The starting design is a 92-residue minibinder, modelled with one of its strands lying alongside a strand of its target, a protein adenylyltransferase.

Target sequence: MPFGIDASKNKLEDFCRRWKIREMSLFGSALRDDFTPESDIDILVSFFEDARWSLFDWVDMIEELKEITGREVDLVEQESLRNPFRRRTILANREIIYAATRS

Starting design: QPKKKKKHYFLIKIEPLKDAEDEELRRRRRRWRGRTSKIYLGVDDDELDEIRDFAAYLSREAGYRVTVYEIEDDDEYKPTIYTFDGNGRRLR

Backbone model:
Amino acid sequence: MPFGIDASKNKLEDFCRRWKIREMSLFGSALRDDFTPESDIDILVSFFEDARWSLFDWVDMIEELKEITGREVDLVEQESLRNPFRRRTILANREIIYAATRS
Amino acid sequence: QPKKKKKHYFLIKIEPLKDAEDEELRRRRRRWRGRTSKIYLGVDDDELDEIRDFAAYLSREAGYRVTVYEIEDDDEYKPTIYTFDGNGRRLR
Repeated sequence: MPFGIDASKNKLEDFCRRWKIREMSLFGSALRDDFTPESDIDILVSFFEDARWSLFDWVDMIEELKEITGREVDLVEQESLRNPFRRRTILANREIIYAATRS
Repeated sequence: QPKKKKKHYFLIKIEPLKDAEDEELRRRRRRWRGRTSKIYLGVDDDELDEIRDFAAYLSREAGYRVTVYEIEDDDEYKPTIYTFDGNGRRLR
């Protein structure tokens, strides 16, 4: 796990279940060799279809993630990746840190 | 079914003012800490006014500079749709 995310794994799993996240990944600077303890992390999320979140919910998500990770966070909804080449590159190189299990 | 629920995609930048360490501004801020945060999300077409209201609220009530860009299909951002200055005043 990059940058020691394992120490927060239980909190991240709880976060993802509460926010109806299907998949959470790291990408961008968090996966680079020059990543430091002071670097921001880029988090990519996709939600289950019944998730409906207001903008204030998005702020709450970011604030929780900052508390869990101890870092500044940029939060990216996977659907908002509009450029097909950038989207393919990000998806091909992401590190999945949570994926929901279907019953 | 085209046109039933069109989504628009936005980058919302939320940043404390440069004097965010000022004690008055810090008291007015709720739970926001640190530097710039960015949110990239989709918003249904019938909820677009909520983005402006949200940005105005954060600026007025919590002293953040809030800048909103719309994301196009090639990730080219349109010019800033609007910016609020941390006192609830719209800059453009």

The binder's K38 and Y40 make backbone hydrogen bonds with target L75 and E77. Beside this pairing, binder I39, L41, I51 and F54 cover a hydrophobic helical patch formed by target L55, F56, W58, V59 and I62. Salt bridges reach target R52, E79, R82 and R86. The structures and binding effects described here, however plausible, are predictions rather than measurements.

The first candidate is K38->I/Y57->D. Binder K38 lies against target D74, and binder Y57 against target F56. The result is likely a poorer binder than the starting design. No reliable pose emerges. Losing either contact could be responsible, but the two changes cannot be separated.

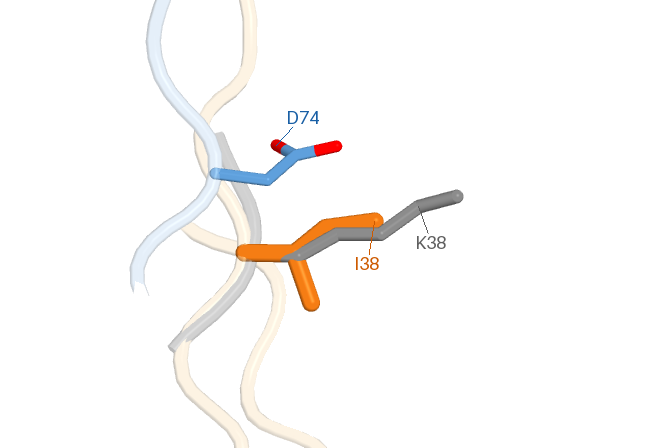
Binder K38->I near target D74, with the old side chain gray, the new one orange and the target blue. The close-ups each come from a single predicted structure, whose polar contacts are dashed; only those that persist from model to model count as bonds in the text.

L58->I alters a binder helix residue with no consistent target contact. The predicted complex seems just as tightly bound. Isoleucine only grazes target F56, probably too lightly to matter, and leucine stays.

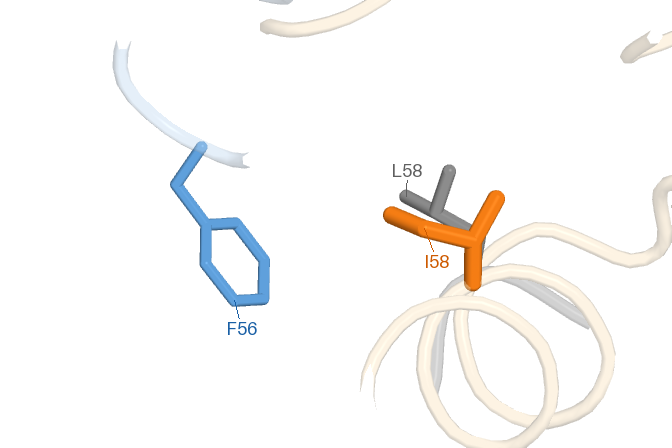
Binder L58->I beside target F56.

W32->K/K38->Y replaces the binder tryptophan resting on target V59 and E63, along with the lysine against target D74. The predicted effect on binding is a large reduction, with no dependable pose. Both candidates that replace K38 have suffered, which may implicate it, though each carries another change.

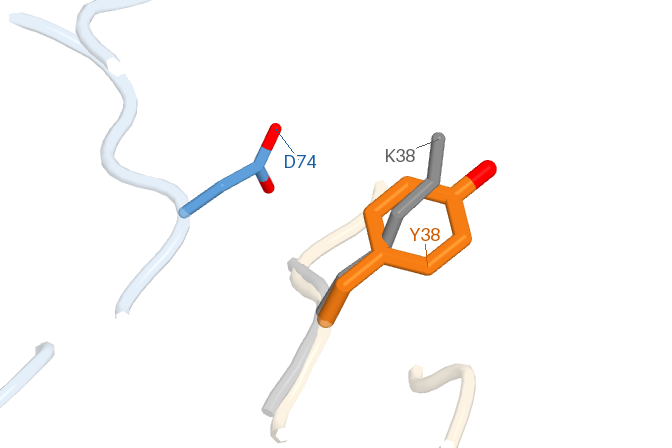
Binder K38->Y beside target D74.

D74->A changes the binder's own D74, a loop residue that brushes target N83. This candidate is likely on par with the working design and is set aside. Alanine skims target R82 and N83, suggesting a peripheral position.

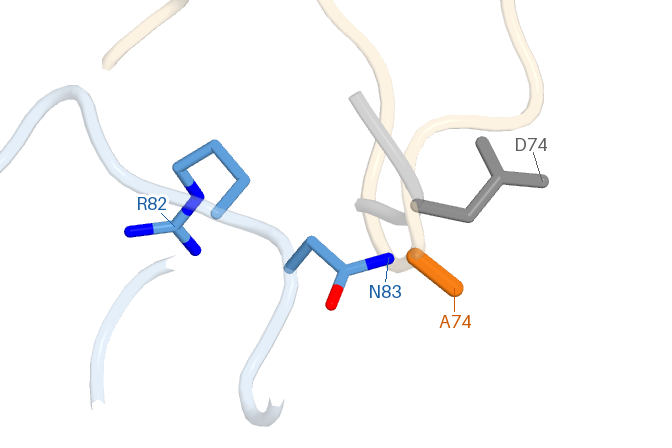
Binder D74->A near target R82 and N83.

With S37->M, which replaces a binder serine hydrogen-bonded to target K66, the modelled complex seems about as tight as before. Methionine settles against target V59, I62 and E63, but the serine's bond disappears, as does one from binder K38's backbone to target D74. New packing may simply offset lost polar contacts. Serine stays.

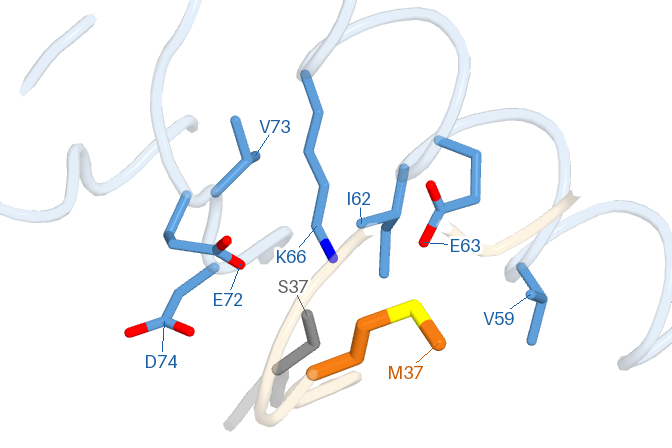
Binder S37->M with target V59, I62, E63, K66 and D74.

Y40->A trims a binder residue that pairs with target L75 and E77 and leans on target V76. The expected effect on binding is an improvement, and this becomes the working design. Alanine keeps all those interactions, so the ring appears dispensable, although the contacts do not explain the gain.

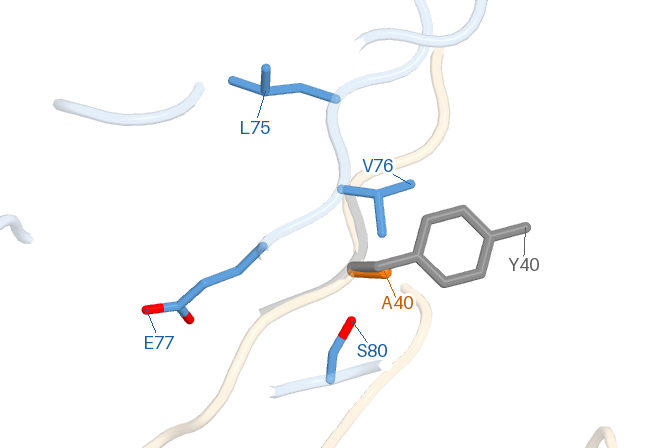
Binder Y40->A with target L75, V76, E77 and S80.

L58->I returns on this new background, where the binder's leucine still lacks a regular partner. Binding is predicted to match the working design. Isoleucine again makes only glancing contact with target F56 and is not kept.

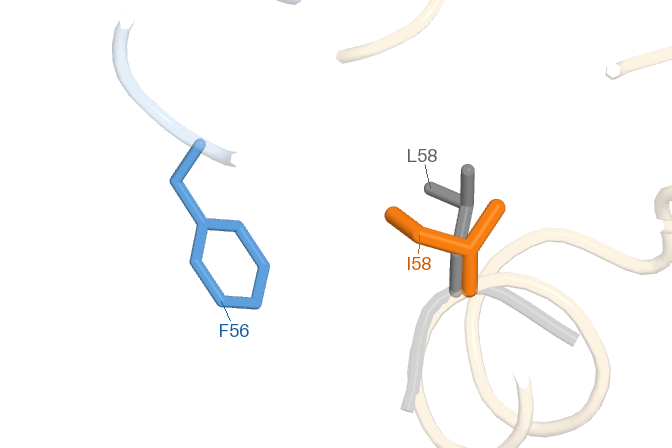
Binder L58->I and target F56.

W32->L puts a smaller hydrophobic residue where the binder meets target V59 and E63. The computed complex seems just as tightly bound. Leucine hardly reaches target E63, and binder I12 comes away from target L55. The tryptophan's packing appears nonessential, but the change is not adopted.

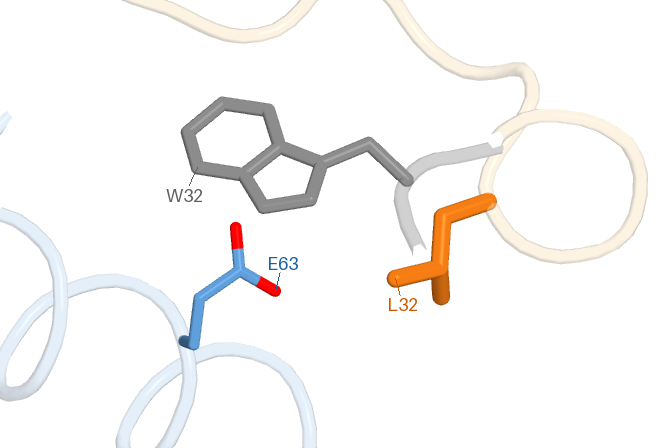
Binder W32->L near target E63, with the old binder overlaid on the new pose.

K7->E/R33->K reverses the charge of binder K7, which forms a salt bridge with target E79, and swaps binder R33, which has no lasting contact. The predicted effect is a steep drop in binding, and the binder cannot be placed reliably. Repulsion between the glutamates is a plausible cause, though neither change is tested alone.

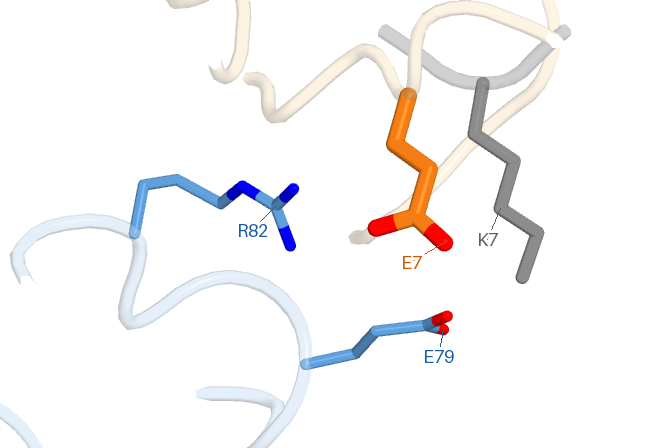
Binder K7->E near target E79 and R82, overlaid on the earlier design's pose.

W32->L/D73->P replaces the binder tryptophan on target V59 and E63 and the aspartate bridging to target R82. It likely binds about as well as the working design, which stands. Leucine brushes target E63 and K66, and proline brushes target R82, N83 and P84. This salt bridge seems expendable.

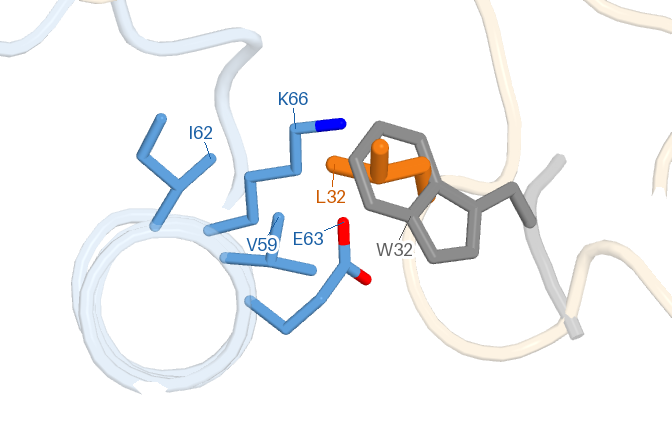
Binder W32->L with target V59, I62, E63 and K66, the old binder overlaid on the new pose.

With I51->V, shortening a binder side chain that sits on target L55, the modelled complex seems no tighter or looser. Valine still reaches that leucine, which probably explains the tolerance. Isoleucine is retained.

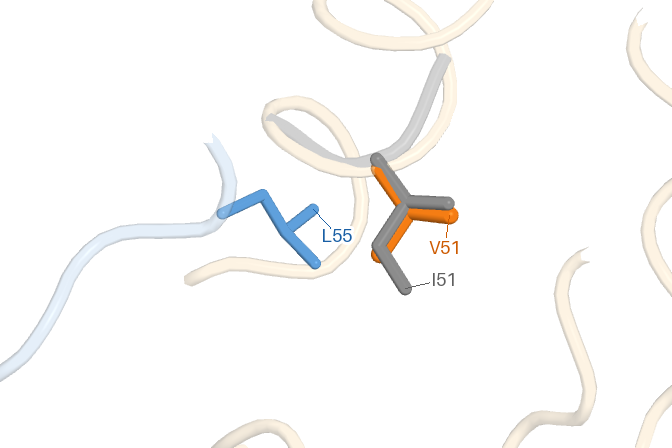
Binder I51->V beside target L55.

I12->L moves the branch point of another binder side chain resting on target L55. The computed effect on binding is a reduction. The new leucine scarcely meets its partner, and binder S37 loses its hydrogen bond to target K66. Since both residues are hydrophobic and equal in size, shape seems to matter here.

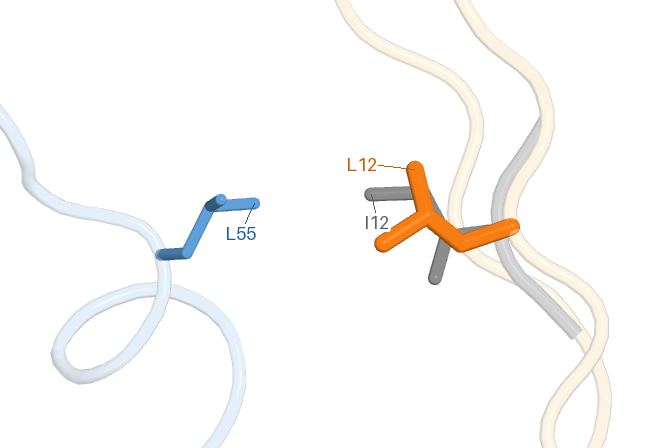
Binder I12->L beside target L55.

F54->D/D73->P removes a binder ring lying across target L55, F56 and V59, plus the salt bridge to target R82. The result is likely a better binder, and both changes carry forward. Binder D54 still contacts target L55 and F56, while binder P73 makes a backbone hydrogen bond with target N83.

Elsewhere, binder I14 meets target V59, binder R31 bonds to the backbone of target G70, and binder W32 trades target V59 for K66. Binder S37 and L41 lose target K66 and L55, respectively. Aspartate is an unusual partner for a hydrophobic patch, so the gain may reflect this wider resettling. Neither change can take sole credit.

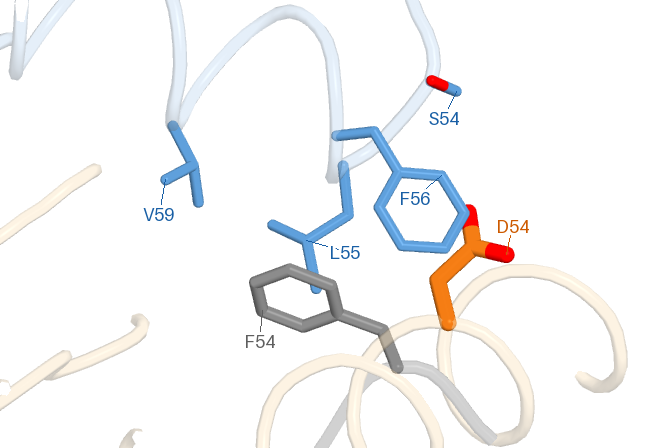
Binder F54->D with target S54, L55, F56 and V59.

R29->W places a large aromatic residue at a binder loop position without a stable target contact. The predicted complex seems more tightly bound, and the change joins the working design. Tryptophan covers target F56 and V59 and hydrogen-bonds to target D60. Its broad ring and polar NH plausibly suit this boundary between oily and acidic surfaces.

Binder R28 also gains a salt bridge to target D60, while binder S37 and D75 hydrogen-bond to target K66 and the R82 backbone, respectively. Binder R31 and W32 release target G70, and binder R35 loses its bridge to target D40.

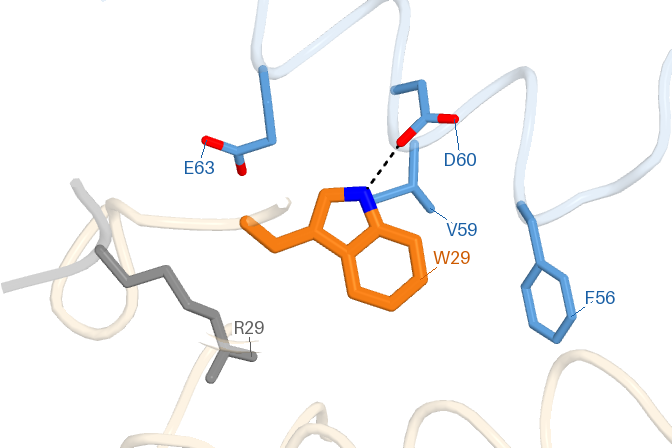
Binder R29->W with target F56, V59, D60 and E63, the old binder overlaid on the new pose.

A40->P changes the binder alanine that touches target V76 and pairs with target L75 and E77. The expected effect is a large loss of binding, with no trustworthy pose. Proline lacks a backbone NH, so it probably disrupts the strand pairing that tyrosine and alanine both support.

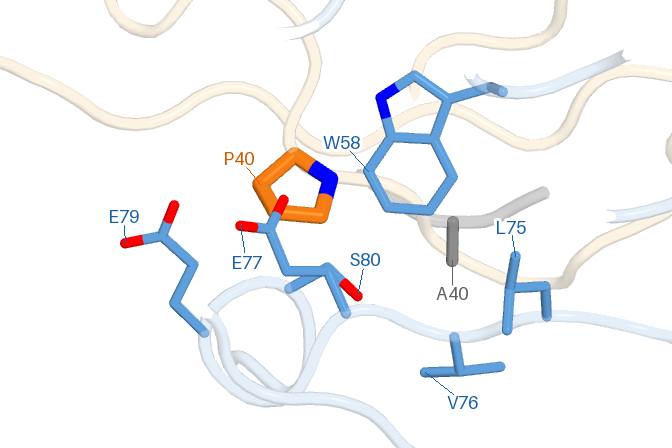
Binder A40->P with target L75, V76 and E77, overlaid on the earlier design's pose.

L41->N/E47->W replaces the binder leucine against target W58 and the glutamate bridging to target R52. This is likely a far poorer binder, and its placement is uncertain. A polar amide on a hydrophobic surface, a lost charge pair or the added bulk could each contribute.

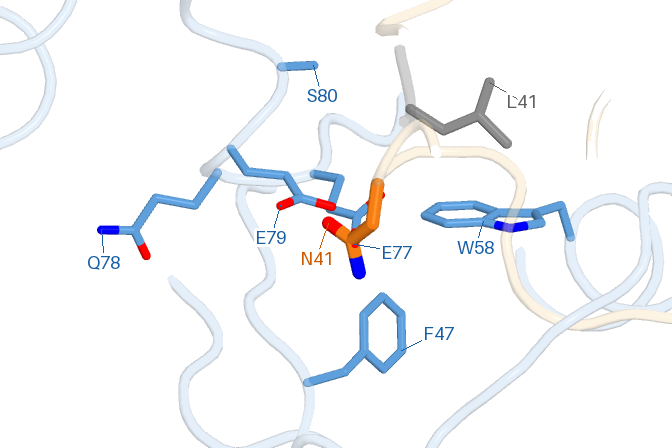
Binder L41->N near target F47, W58 and E77, overlaid on the earlier design's pose.

G42->V/E72->G alters binder G42, whose backbone bonds to target E77, and binder E72, which grazes target R82. The modelled complex seems more tightly bound, and both changes are kept. Valine preserves the bond and nestles against target E79 and S80, while glycine still only skims target R82.

Binder I12 regains target L55, and binder I71 and P73 engage target R82 through a backbone hydrogen bond and packing, respectively. Binder K7 and Y9 lose target E79. Valine may fill spare room and glycine may let the loop adjust, but their contributions cannot be separated.

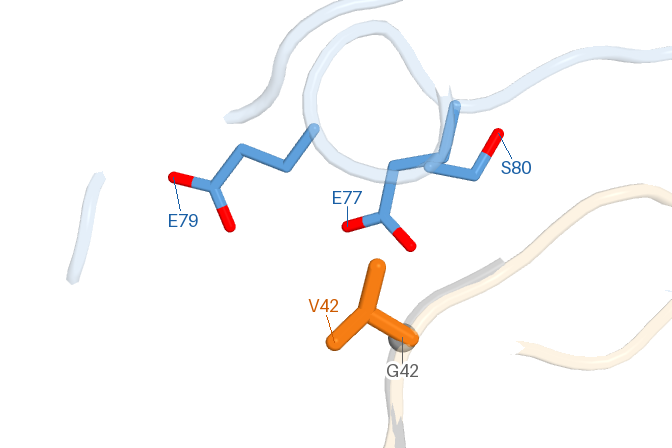
Binder G42->V with target E77, E79 and S80.

That candidate is the best overall. It carries R29->W/Y40->A/G42->V/F54->D/E72->G/D73->P and is predicted to bind far better than the starting design.

Final design: QPKKKKKHYFLIKIEPLKDAEDEELRRRWRRWRGRTSKIALVVDDDELDEIRDDAAYLSREAGYRVTVYEIGPDDEYKPTIYTFDGNGRRLR

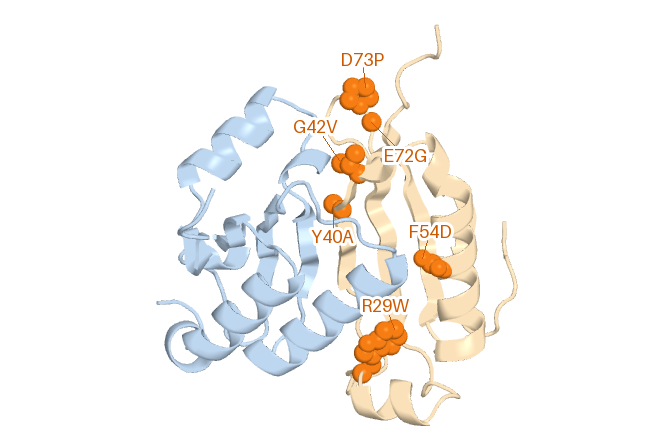
The final complex, with the target pale blue, the binder pale orange and side chains that differ from the start as orange spheres.

Against this target, the predictions favor a binder strand paired with target L75 and E77 through binder positions 38 and 40. At binder position 40, alanine does better than tyrosine, and proline should be avoided. Valine fits at binder position 42, at least alongside G72.

They also favor hydrophobic cover for the target helix: binder I39 and L41 on target W58, isoleucine rather than leucine at binder position 12, and isoleucine or valine at 51. Tryptophan at binder position 29 helps where target F56 and V59 meet D60. Binder position 32 tolerates leucine, and 54 accepts aspartate in company with P73.

Around that core, the favored design places binder R28, R30, E47 and D75 opposite the complementary charges of target D60, E67, R52 and R86. The paired changes counsel caution about replacing binder K38, L41, E47 or Y57, or putting lysine at binder position 32 or glutamate at 7, although none of those predicted losses can be traced to a single change.